# Fitting a nanobody to a Burkholderiales stress responsive protein

This site on a stress responsive protein from Burkholderiales poses a mixed chemical problem. Helix, loop and strand lie side by side, so a binder has to accommodate acidic and basic side chains, hydrophobic groups and polar backbone all at once.

The target sequence is: MLRHIVMWTLKRPEDAPKVKALLDSCKGLVPGMYEFDVGIKTEGLEANCDVVLVSTFETKDALAAYIPHPHHQGVVAQIREMAATRHVVDFNV

The starting nanobody is: QLQLVESGGGLVQAGGSMRLSCAASRNIRDYVAGWHRQAPGKQRELVAKIADDVTFYADSVKGRFTISRDNTKNTVYLQMNSLKVEDTAVYYCAAYGRRSVPAYWGQGTQVTVSS

Predicted starting complex, target first:
Amino acid sequence: MLRHIVMWTLKRPEDAPKVKALLDSCKGLVPGMYEFDVGIKTEGLEANCDVVLVSTFETKDALAAYIPHPHHQGVVAQIREMAATRHVVDFNV
Amino acid sequence: QLQLVESGGGLVQAGGSMRLSCAASRNIRDYVAGWHRQAPGKQRELVAKIADDVTFYADSVKGRFTISRDNTKNTVYLQMNSLKVEDTAVYYCAAYGRRSVPAYWGQGTQVTVSS
Repeated sequence: MLRHIVMWTLKRPEDAPKVKALLDSCKGLVPGMYEFDVGIKTEGLEANCDVVLVSTFETKDALAAYIPHPHHQGVVAQIREMAATRHVVDFNV
Repeated sequence: QLQLVESGGGLVQAGGSMRLSCAASRNIRDYVAGWHRQAPGKQRELVAKIADDVTFYADSVKGRFTISRDNTKNTVYLQMNSLKVEDTAVYYCAAYGRRSVPAYWGQGTQVTVSS
């Protein structure tokens, strides 16, 4: 299984709920998506990013099907307007 | 824990309209909510989902169906217009947890579209 983790910092931290809603709309877009958990930093805890996606895909092929999906691409375009930075790691689990 | 109860199903003629409702036992705004359907002999398929004000629709229903929610009534709706015979199915209300498949399901409501 493949773990896909993405962290963003936002130009405006108050946009975090909008980013979360956009990402949550991507749950189950393609077969082979398992975990798809979007978190916003917790008030009172130290953080150097605002929003995190923790997701798990059955295979590399499932991730490859997810990335170009038209709905996902529309979500990505909107997030790019709000994001200052983006960090990603994919790894086997 | 979260309980979902669908209503509004029934018989409708092709080209007609119907509105499904889903009453939730907890604040539905805290969940990604959706509608799925299962036609006879077919697998259950996603129809629409809503996260806050962001929506998704399956290609087969886009432009004809509208998902919405009323947080004051704790209810999710599916407005179905321009109904076709192939829309005949049991429709299920669903809510997502941390996974890509729904964690909570209603019992379903039958929608039958006659020609």

All structures and binding effects here are computed, not measured, and may be mistaken. Residues are numbered sequentially along each chain, without an antibody scheme. Every mutation is in the binder, and each mutant is compared with the parent, the best design so far, which stays in place unless stated otherwise.

## 1. Tyr96Glu/Ser100Met

Tyr96Glu/Ser100Met is predicted to be very harmful. In the parent's CDR3, Tyr96 lies against target Lys27, while Ser100 touches target Met33 and Tyr34 and hydrogen-bonds to the latter's backbone. The mutant cannot be placed reliably, and either mutation could be responsible.

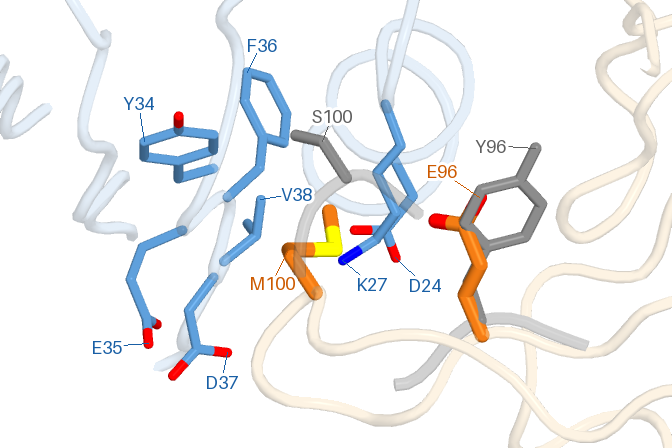
Tyr96Glu/Ser100Met is laid onto the parent's pose near target Lys27 and Tyr34, with old side chains gray, new ones orange and target residues blue. Only one of the repeated predictions is pictured each time, with dashes for its possible hydrogen bonds; the description keeps to bonds found in a majority of the models.

## 2. Ala51Ile

With Ala51Ile, predicted affinity falls steeply. This CDR2 alanine sits against the target helix at Ala21 and Asp24. No convincing complex emerges with isoleucine, probably because a branched side chain needs more room than a methyl group.

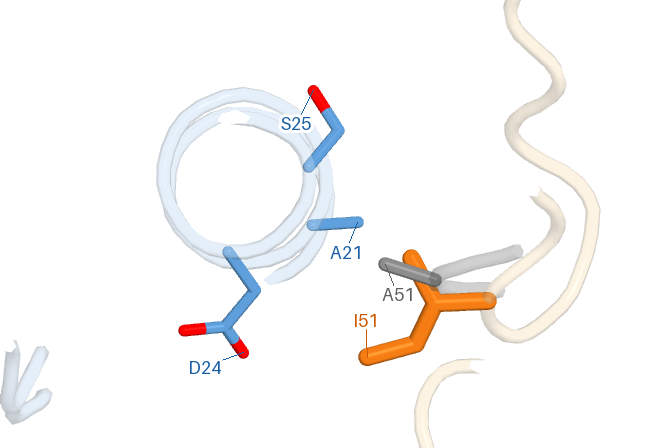
Ala51Ile is shown beside target Ala21, Asp24 and Ser25.

## 3. Ser100Asn

Ser100Asn is expected to hurt badly. The binding geometry becomes uncertain even though the side chain stays polar. The longer amide presumably cannot reproduce serine's short reach to the backbone of target Tyr34.

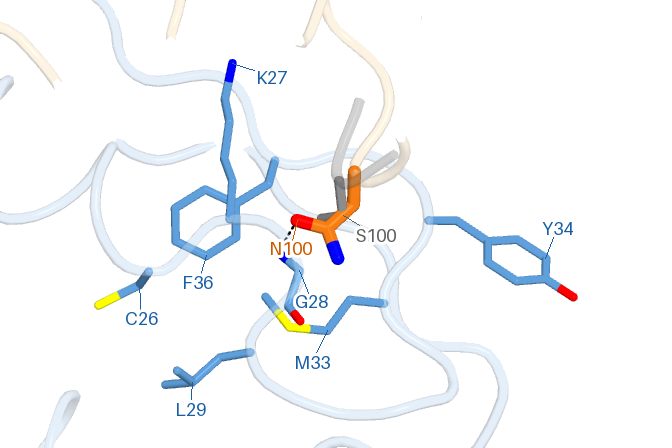
Ser100Asn appears among target Lys27, Gly28, Met33 and Tyr34.

## 4. Gly97Ser/Ser100Glu

Computed binding goes down sharply for Gly97Ser/Ser100Glu. The parent's Gly97, in CDR3, hydrogen-bonds through its backbone to target Lys27, but the mutant has no dependable pose to compare. Glutamate may fit position 100 as poorly as asparagine seems to, though the two mutations cannot be separated.

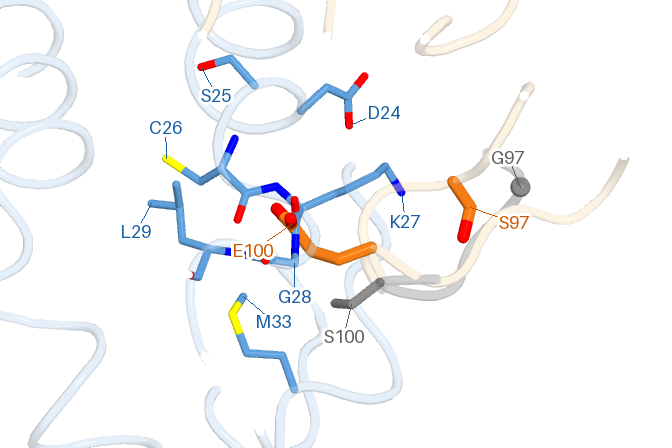
Gly97Ser/Ser100Glu is overlaid on the parent's pose near target Lys27 and Met33.

## 5. Gly97Tyr

Gly97Tyr is predicted to be helpful and is carried forward. The backbone bond to target Lys27 survives, the ring gains no target contact, and binder Lys49 stops packing against target Ser25. These contacts do not explain the gain, although replacing a flexible glycine might steady CDR3.

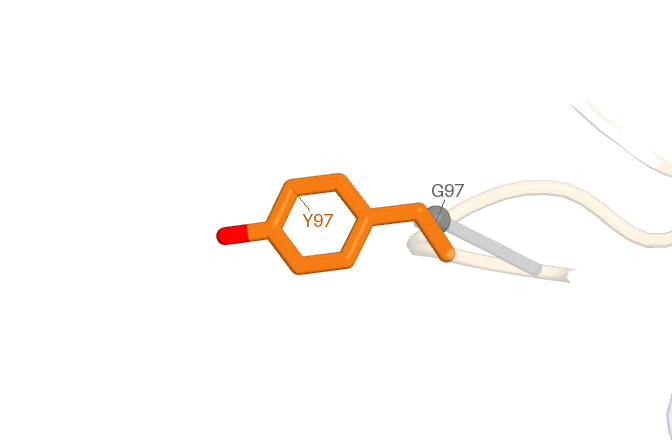
Gly97Tyr is shown with no target residue close enough to draw.

## 6. Tyr96Arg/Arg98Asn

Tyr96Arg/Arg98Asn is far less likely to bind, by the model. In the parent, Arg98 of CDR3 pairs its backbone with target Phe36 and forms a salt bridge with target Asp37. The mutant, whose placement is unresolved, removes that charge and adds one where Tyr96 meets target Lys27. Either change could be costly.

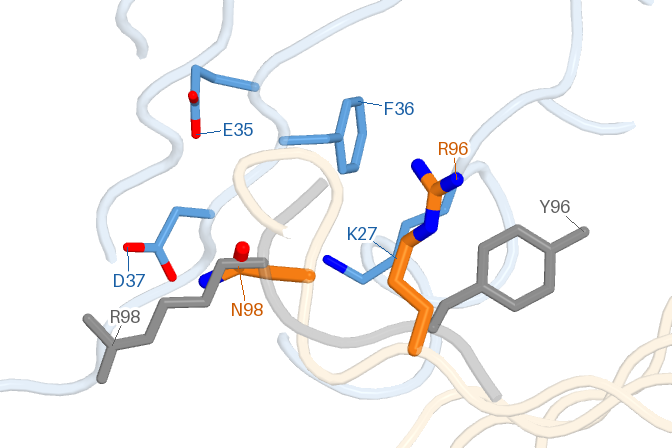
Tyr96Arg/Arg98Asn is overlaid on the parent's pose near target Lys27, Phe36 and Asp37.

## 7. Lys49His

Lys49His makes predicted affinity fall a long way. The CDR2 lysine hydrogen-bonds to the backbone of target Ser25 and Lys27, where helix gives way to loop. The shorter histidine may not reach both, and in this parent it yields no trustworthy complex.

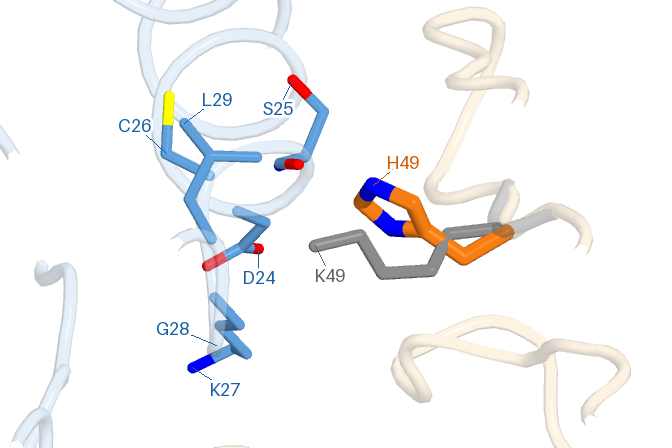
Lys49His is overlaid on the parent's pose beside target Ser25 and Lys27.

## 8. Asp53Leu

Asp53Leu is expected to hurt. The CDR2 aspartate forms a salt bridge with Lys18 on the target helix, whereas leucine makes no lasting contact. Losing the charge pair is the likely cost.

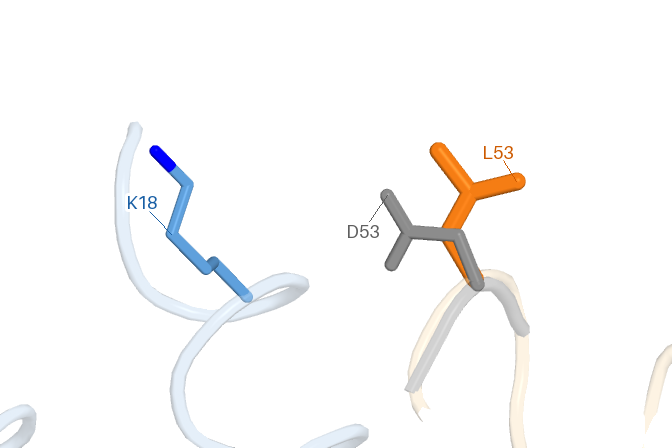
Asp53Leu is shown beside target Lys18.

## 9. Ser100Arg

Ser100Arg is predicted to be severely harmful. A long, charged side chain replaces the hydroxyl that bonds to the backbone of target Tyr34, and the model no longer settles on a pose. As with asparagine, size looks like the problem.

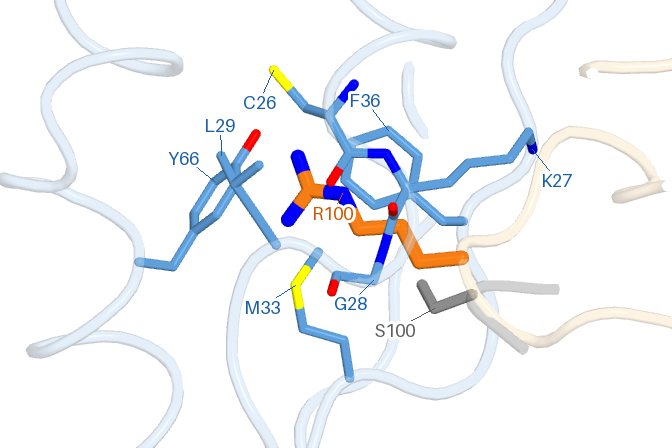
Ser100Arg is overlaid on the parent's pose among target Lys27, Met33 and Phe36.

## 10. Tyr97Arg

Computed binding goes down with Tyr97Arg. The backbone bond to target Lys27 remains, but binder Arg99 and Ser100 lose their packing against target Glu35 and Tyr34, respectively. Position 97 may therefore act by shaping the rest of the loop.

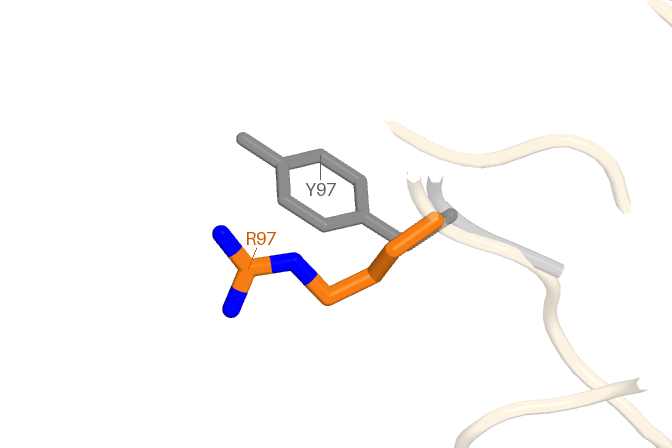
Tyr97Arg is shown with no target residue within drawing distance.

## 11. Ala51Leu

Ala51Leu leaves the nanobody much less likely to bind, by the model. Alanine in this parent nestles against target Ala21, Asp24 and Ser25. Leucine, like isoleucine, gives no reliable placement, which again suggests crowding against the helix.

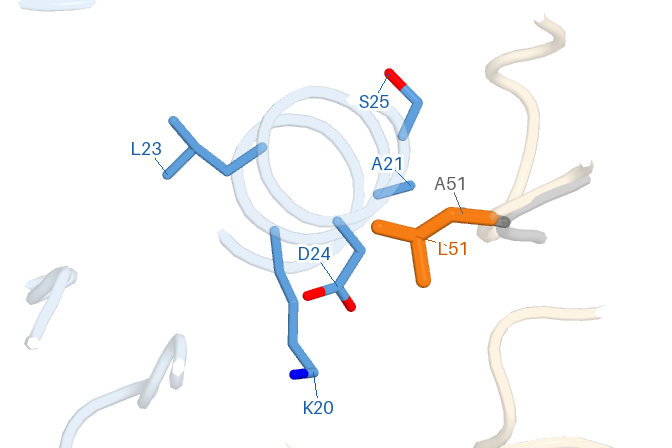
Ala51Leu is overlaid on the parent's pose beside target Ala21, Asp24 and Ser25.

## 12. Arg98Asn

For Arg98Asn alone, predicted affinity falls sharply. Asparagine keeps the backbone pairing with target Phe36 and still touches target Asp37, but the salt bridge is gone. With the other contacts preserved, this is good reason to think the charge itself matters.

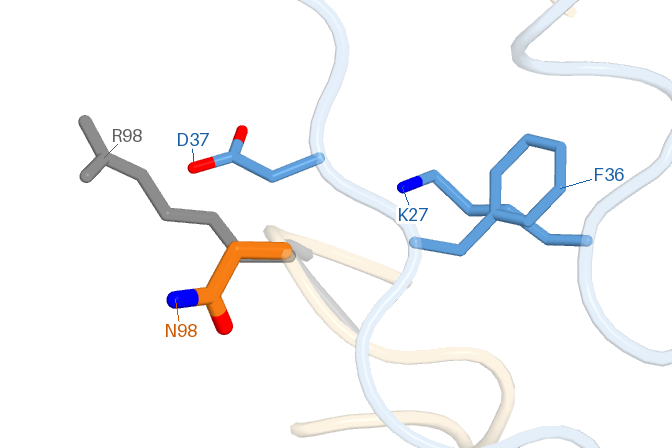
Arg98Asn appears with target Lys27, Phe36 and Asp37.

## 13. Asp53Trp

Asp53Trp is expected to hurt greatly. Like leucine, tryptophan cannot form the salt bridge to target Lys18, but here the whole pose becomes doubtful. The bulky indole may add a steric penalty to the lost charge.

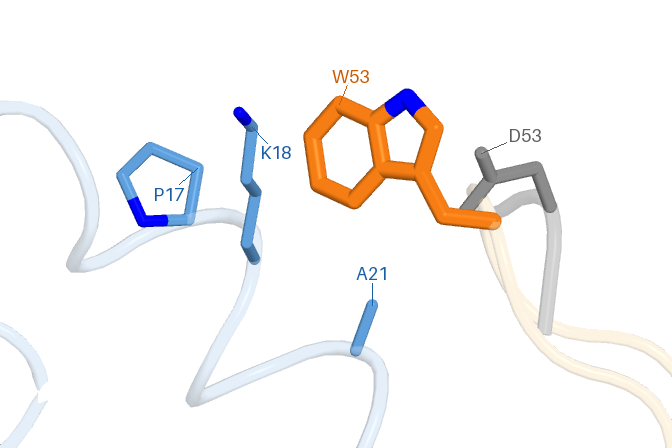
Asp53Trp is shown near target Pro17, Lys18 and Ala21.

## 14. Arg99Ser/Ser100Arg

Arg99Ser/Ser100Arg sends computed binding far down. It removes the arginine that forms a salt bridge with target Glu35, and no clear binding mode remains. Ser100Arg is already very damaging alone, so this says little about position 99.

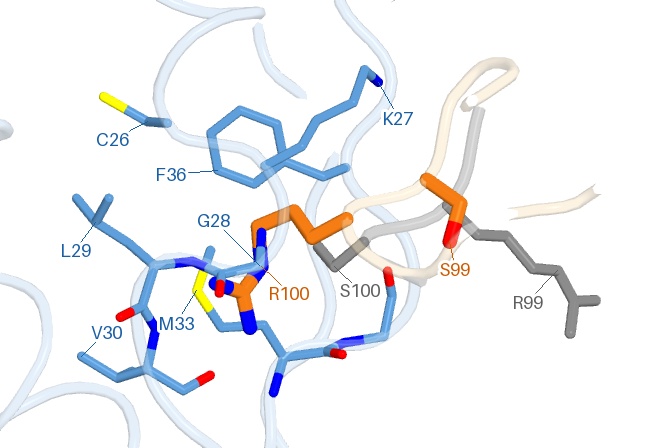
Arg99Ser/Ser100Arg is overlaid on the parent's pose near target Lys27, Met33 and Tyr34.

## 15. Ala51Gly

Ala51Gly is predicted to be strongly harmful. Without the methyl group facing target Ala21, Asp24 and Ser25, the complex is poorly defined. Glycine may leave a gap or loosen CDR2. Since larger residues also fare badly, the position seems to need alanine's size.

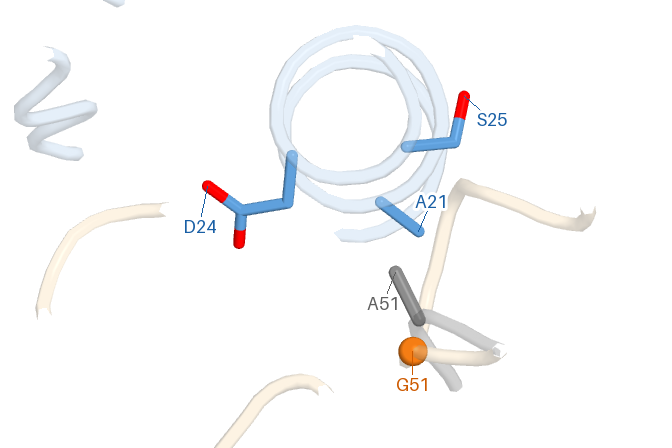
Ala51Gly is overlaid on the parent's pose beside target Ala21, Asp24 and Ser25.

## 16. Lys49Ile/Val54Phe

By the model, Lys49Ile/Val54Phe is much less likely to bind. Isoleucine cannot make lysine's side-chain hydrogen bonds, and phenylalanine may overfill the spot where CDR2's Val54 meets target Ala21, Leu22 and Ser25. The pose is uncertain, and neither mutation can be singled out.

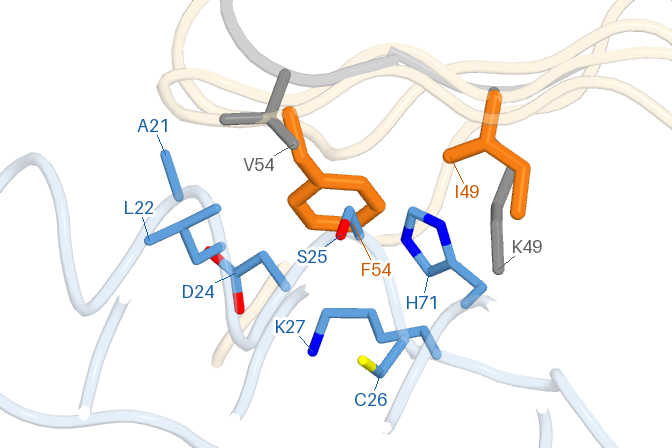
Lys49Ile/Val54Phe is overlaid on the parent's pose near target Ala21, Leu22, Ser25 and Lys27.

## 17. Ala103Asp

Predicted affinity rises with Ala103Asp, which joins Gly97Tyr in the parent. Neither residue at this CDR3 position makes a persistent target contact. Elsewhere, binder Ser100 gains packing against target Lys27, and binder Arg99 loses its salt bridge to target Glu35. The benefit seems indirect, and these shifts do not clearly account for it.

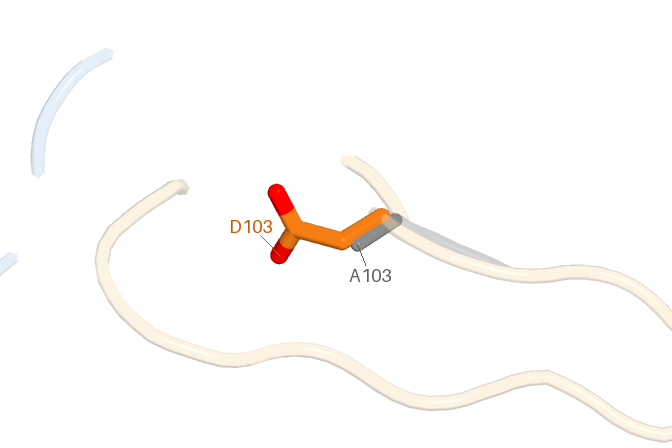
Ala103Asp is shown with no target residue near enough to include.

## 18. Lys49His

In the new parent, Lys49His is predicted to be harmless, with binding about unchanged. Histidine keeps the hydrogen bond to target Ser25 and trades the one to target Lys27 for packing. Binder Ser100 loses its side-chain bond and packing with target Tyr34. Only Ala103Asp distinguishes this from mutant 7, so tolerance at one position evidently depends on another. The parent keeps its lysine.

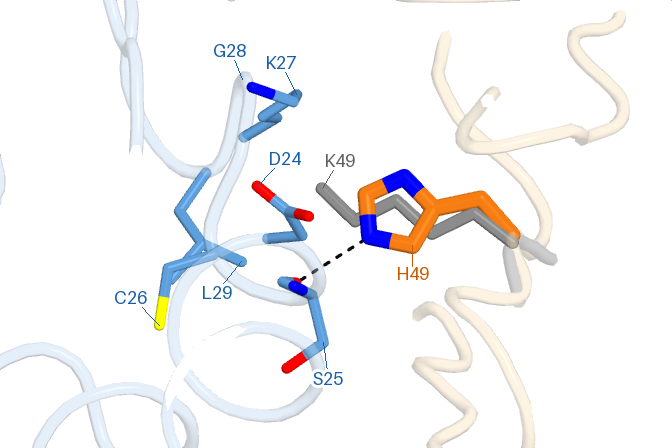
Lys49His is shown beside target Ser25, Lys27 and Gly28.

## 19. Lys49His/Val101Phe

Lys49His/Val101Phe is expected to help, and both mutations are kept. In CDR3, Val101 only grazes target Met33, whereas phenylalanine rests against target Tyr34. His49 still touches target Ser25 but makes neither of lysine's hydrogen bonds. Binder Arg99 gains a backbone hydrogen bond to target Lys27, while binder Ser100 stops packing there and now bonds to the backbone of target Gly28 through its own backbone instead of its hydroxyl.

Because Lys49His alone changes little in this parent, the gain points to Phe101, plausibly through aromatic packing. Whether it needs the histidine is untested.

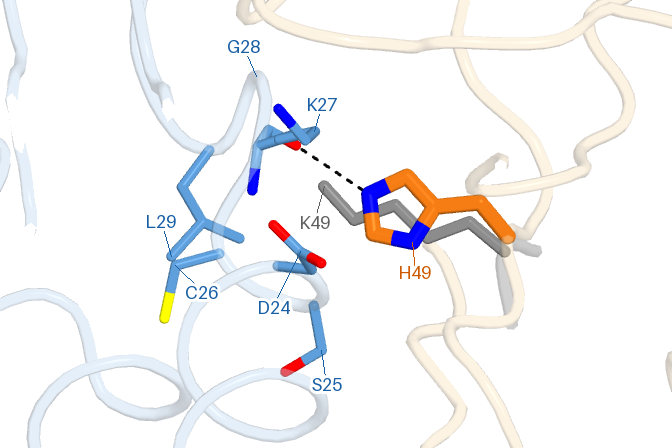
The Lys49His mutation of this pair is shown beside target Ser25, Lys27 and Gly28.

## What this target wants

The best design is mutant 19, which carries Lys49His/Gly97Tyr/Val101Phe/Ala103Asp. Its interface is confidently modelled, and its predicted binding is far better than that of the starting nanobody.

Its sequence is: QLQLVESGGGLVQAGGSMRLSCAASRNIRDYVAGWHRQAPGKQRELVAHIADDVTFYADSVKGRFTISRDNTKNTVYLQMNSLKVEDTAVYYCAAYYRRSFPDYWGQGTQVTVSS

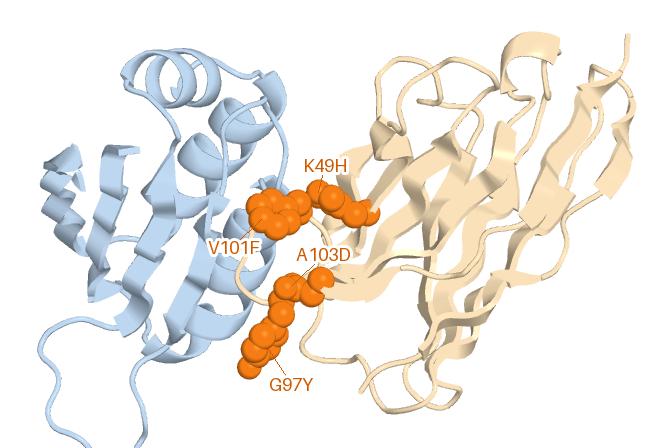
The final complex is shown with the target pale blue, the binder pale orange and side chains that differ from the start as orange spheres.

Along the target strand, the predictions favor a CDR3 that pairs backbone with backbone, Arg98 with target Phe36 and Ser100 with target Tyr34. They favor a positive charge at binder position 98 facing target Asp37, a small hydroxyl at 100 and an aromatic ring at 101. The salt bridge from binder Arg99 appears dispensable. Binder Tyr97 and Asp103 are preferred even though their side chains make no steady target contact.

Against the target helix, the predictions favor alanine at binder position 51 and an acid at 53 opposite target Lys18. Position 49 takes lysine, or histidine once Asp103 is present. Further packing comes from binder Val32 on target Asp24 and Lys27, Val54 on the helix, Phe56 on target Leu29 and His71, and Tyr96 on target Lys27, though none of these is varied alone.

The changes to avoid, by the model, are enlarging Ser100, making Ala51 bulkier or smaller, and removing the charge from Asp53 or Arg98.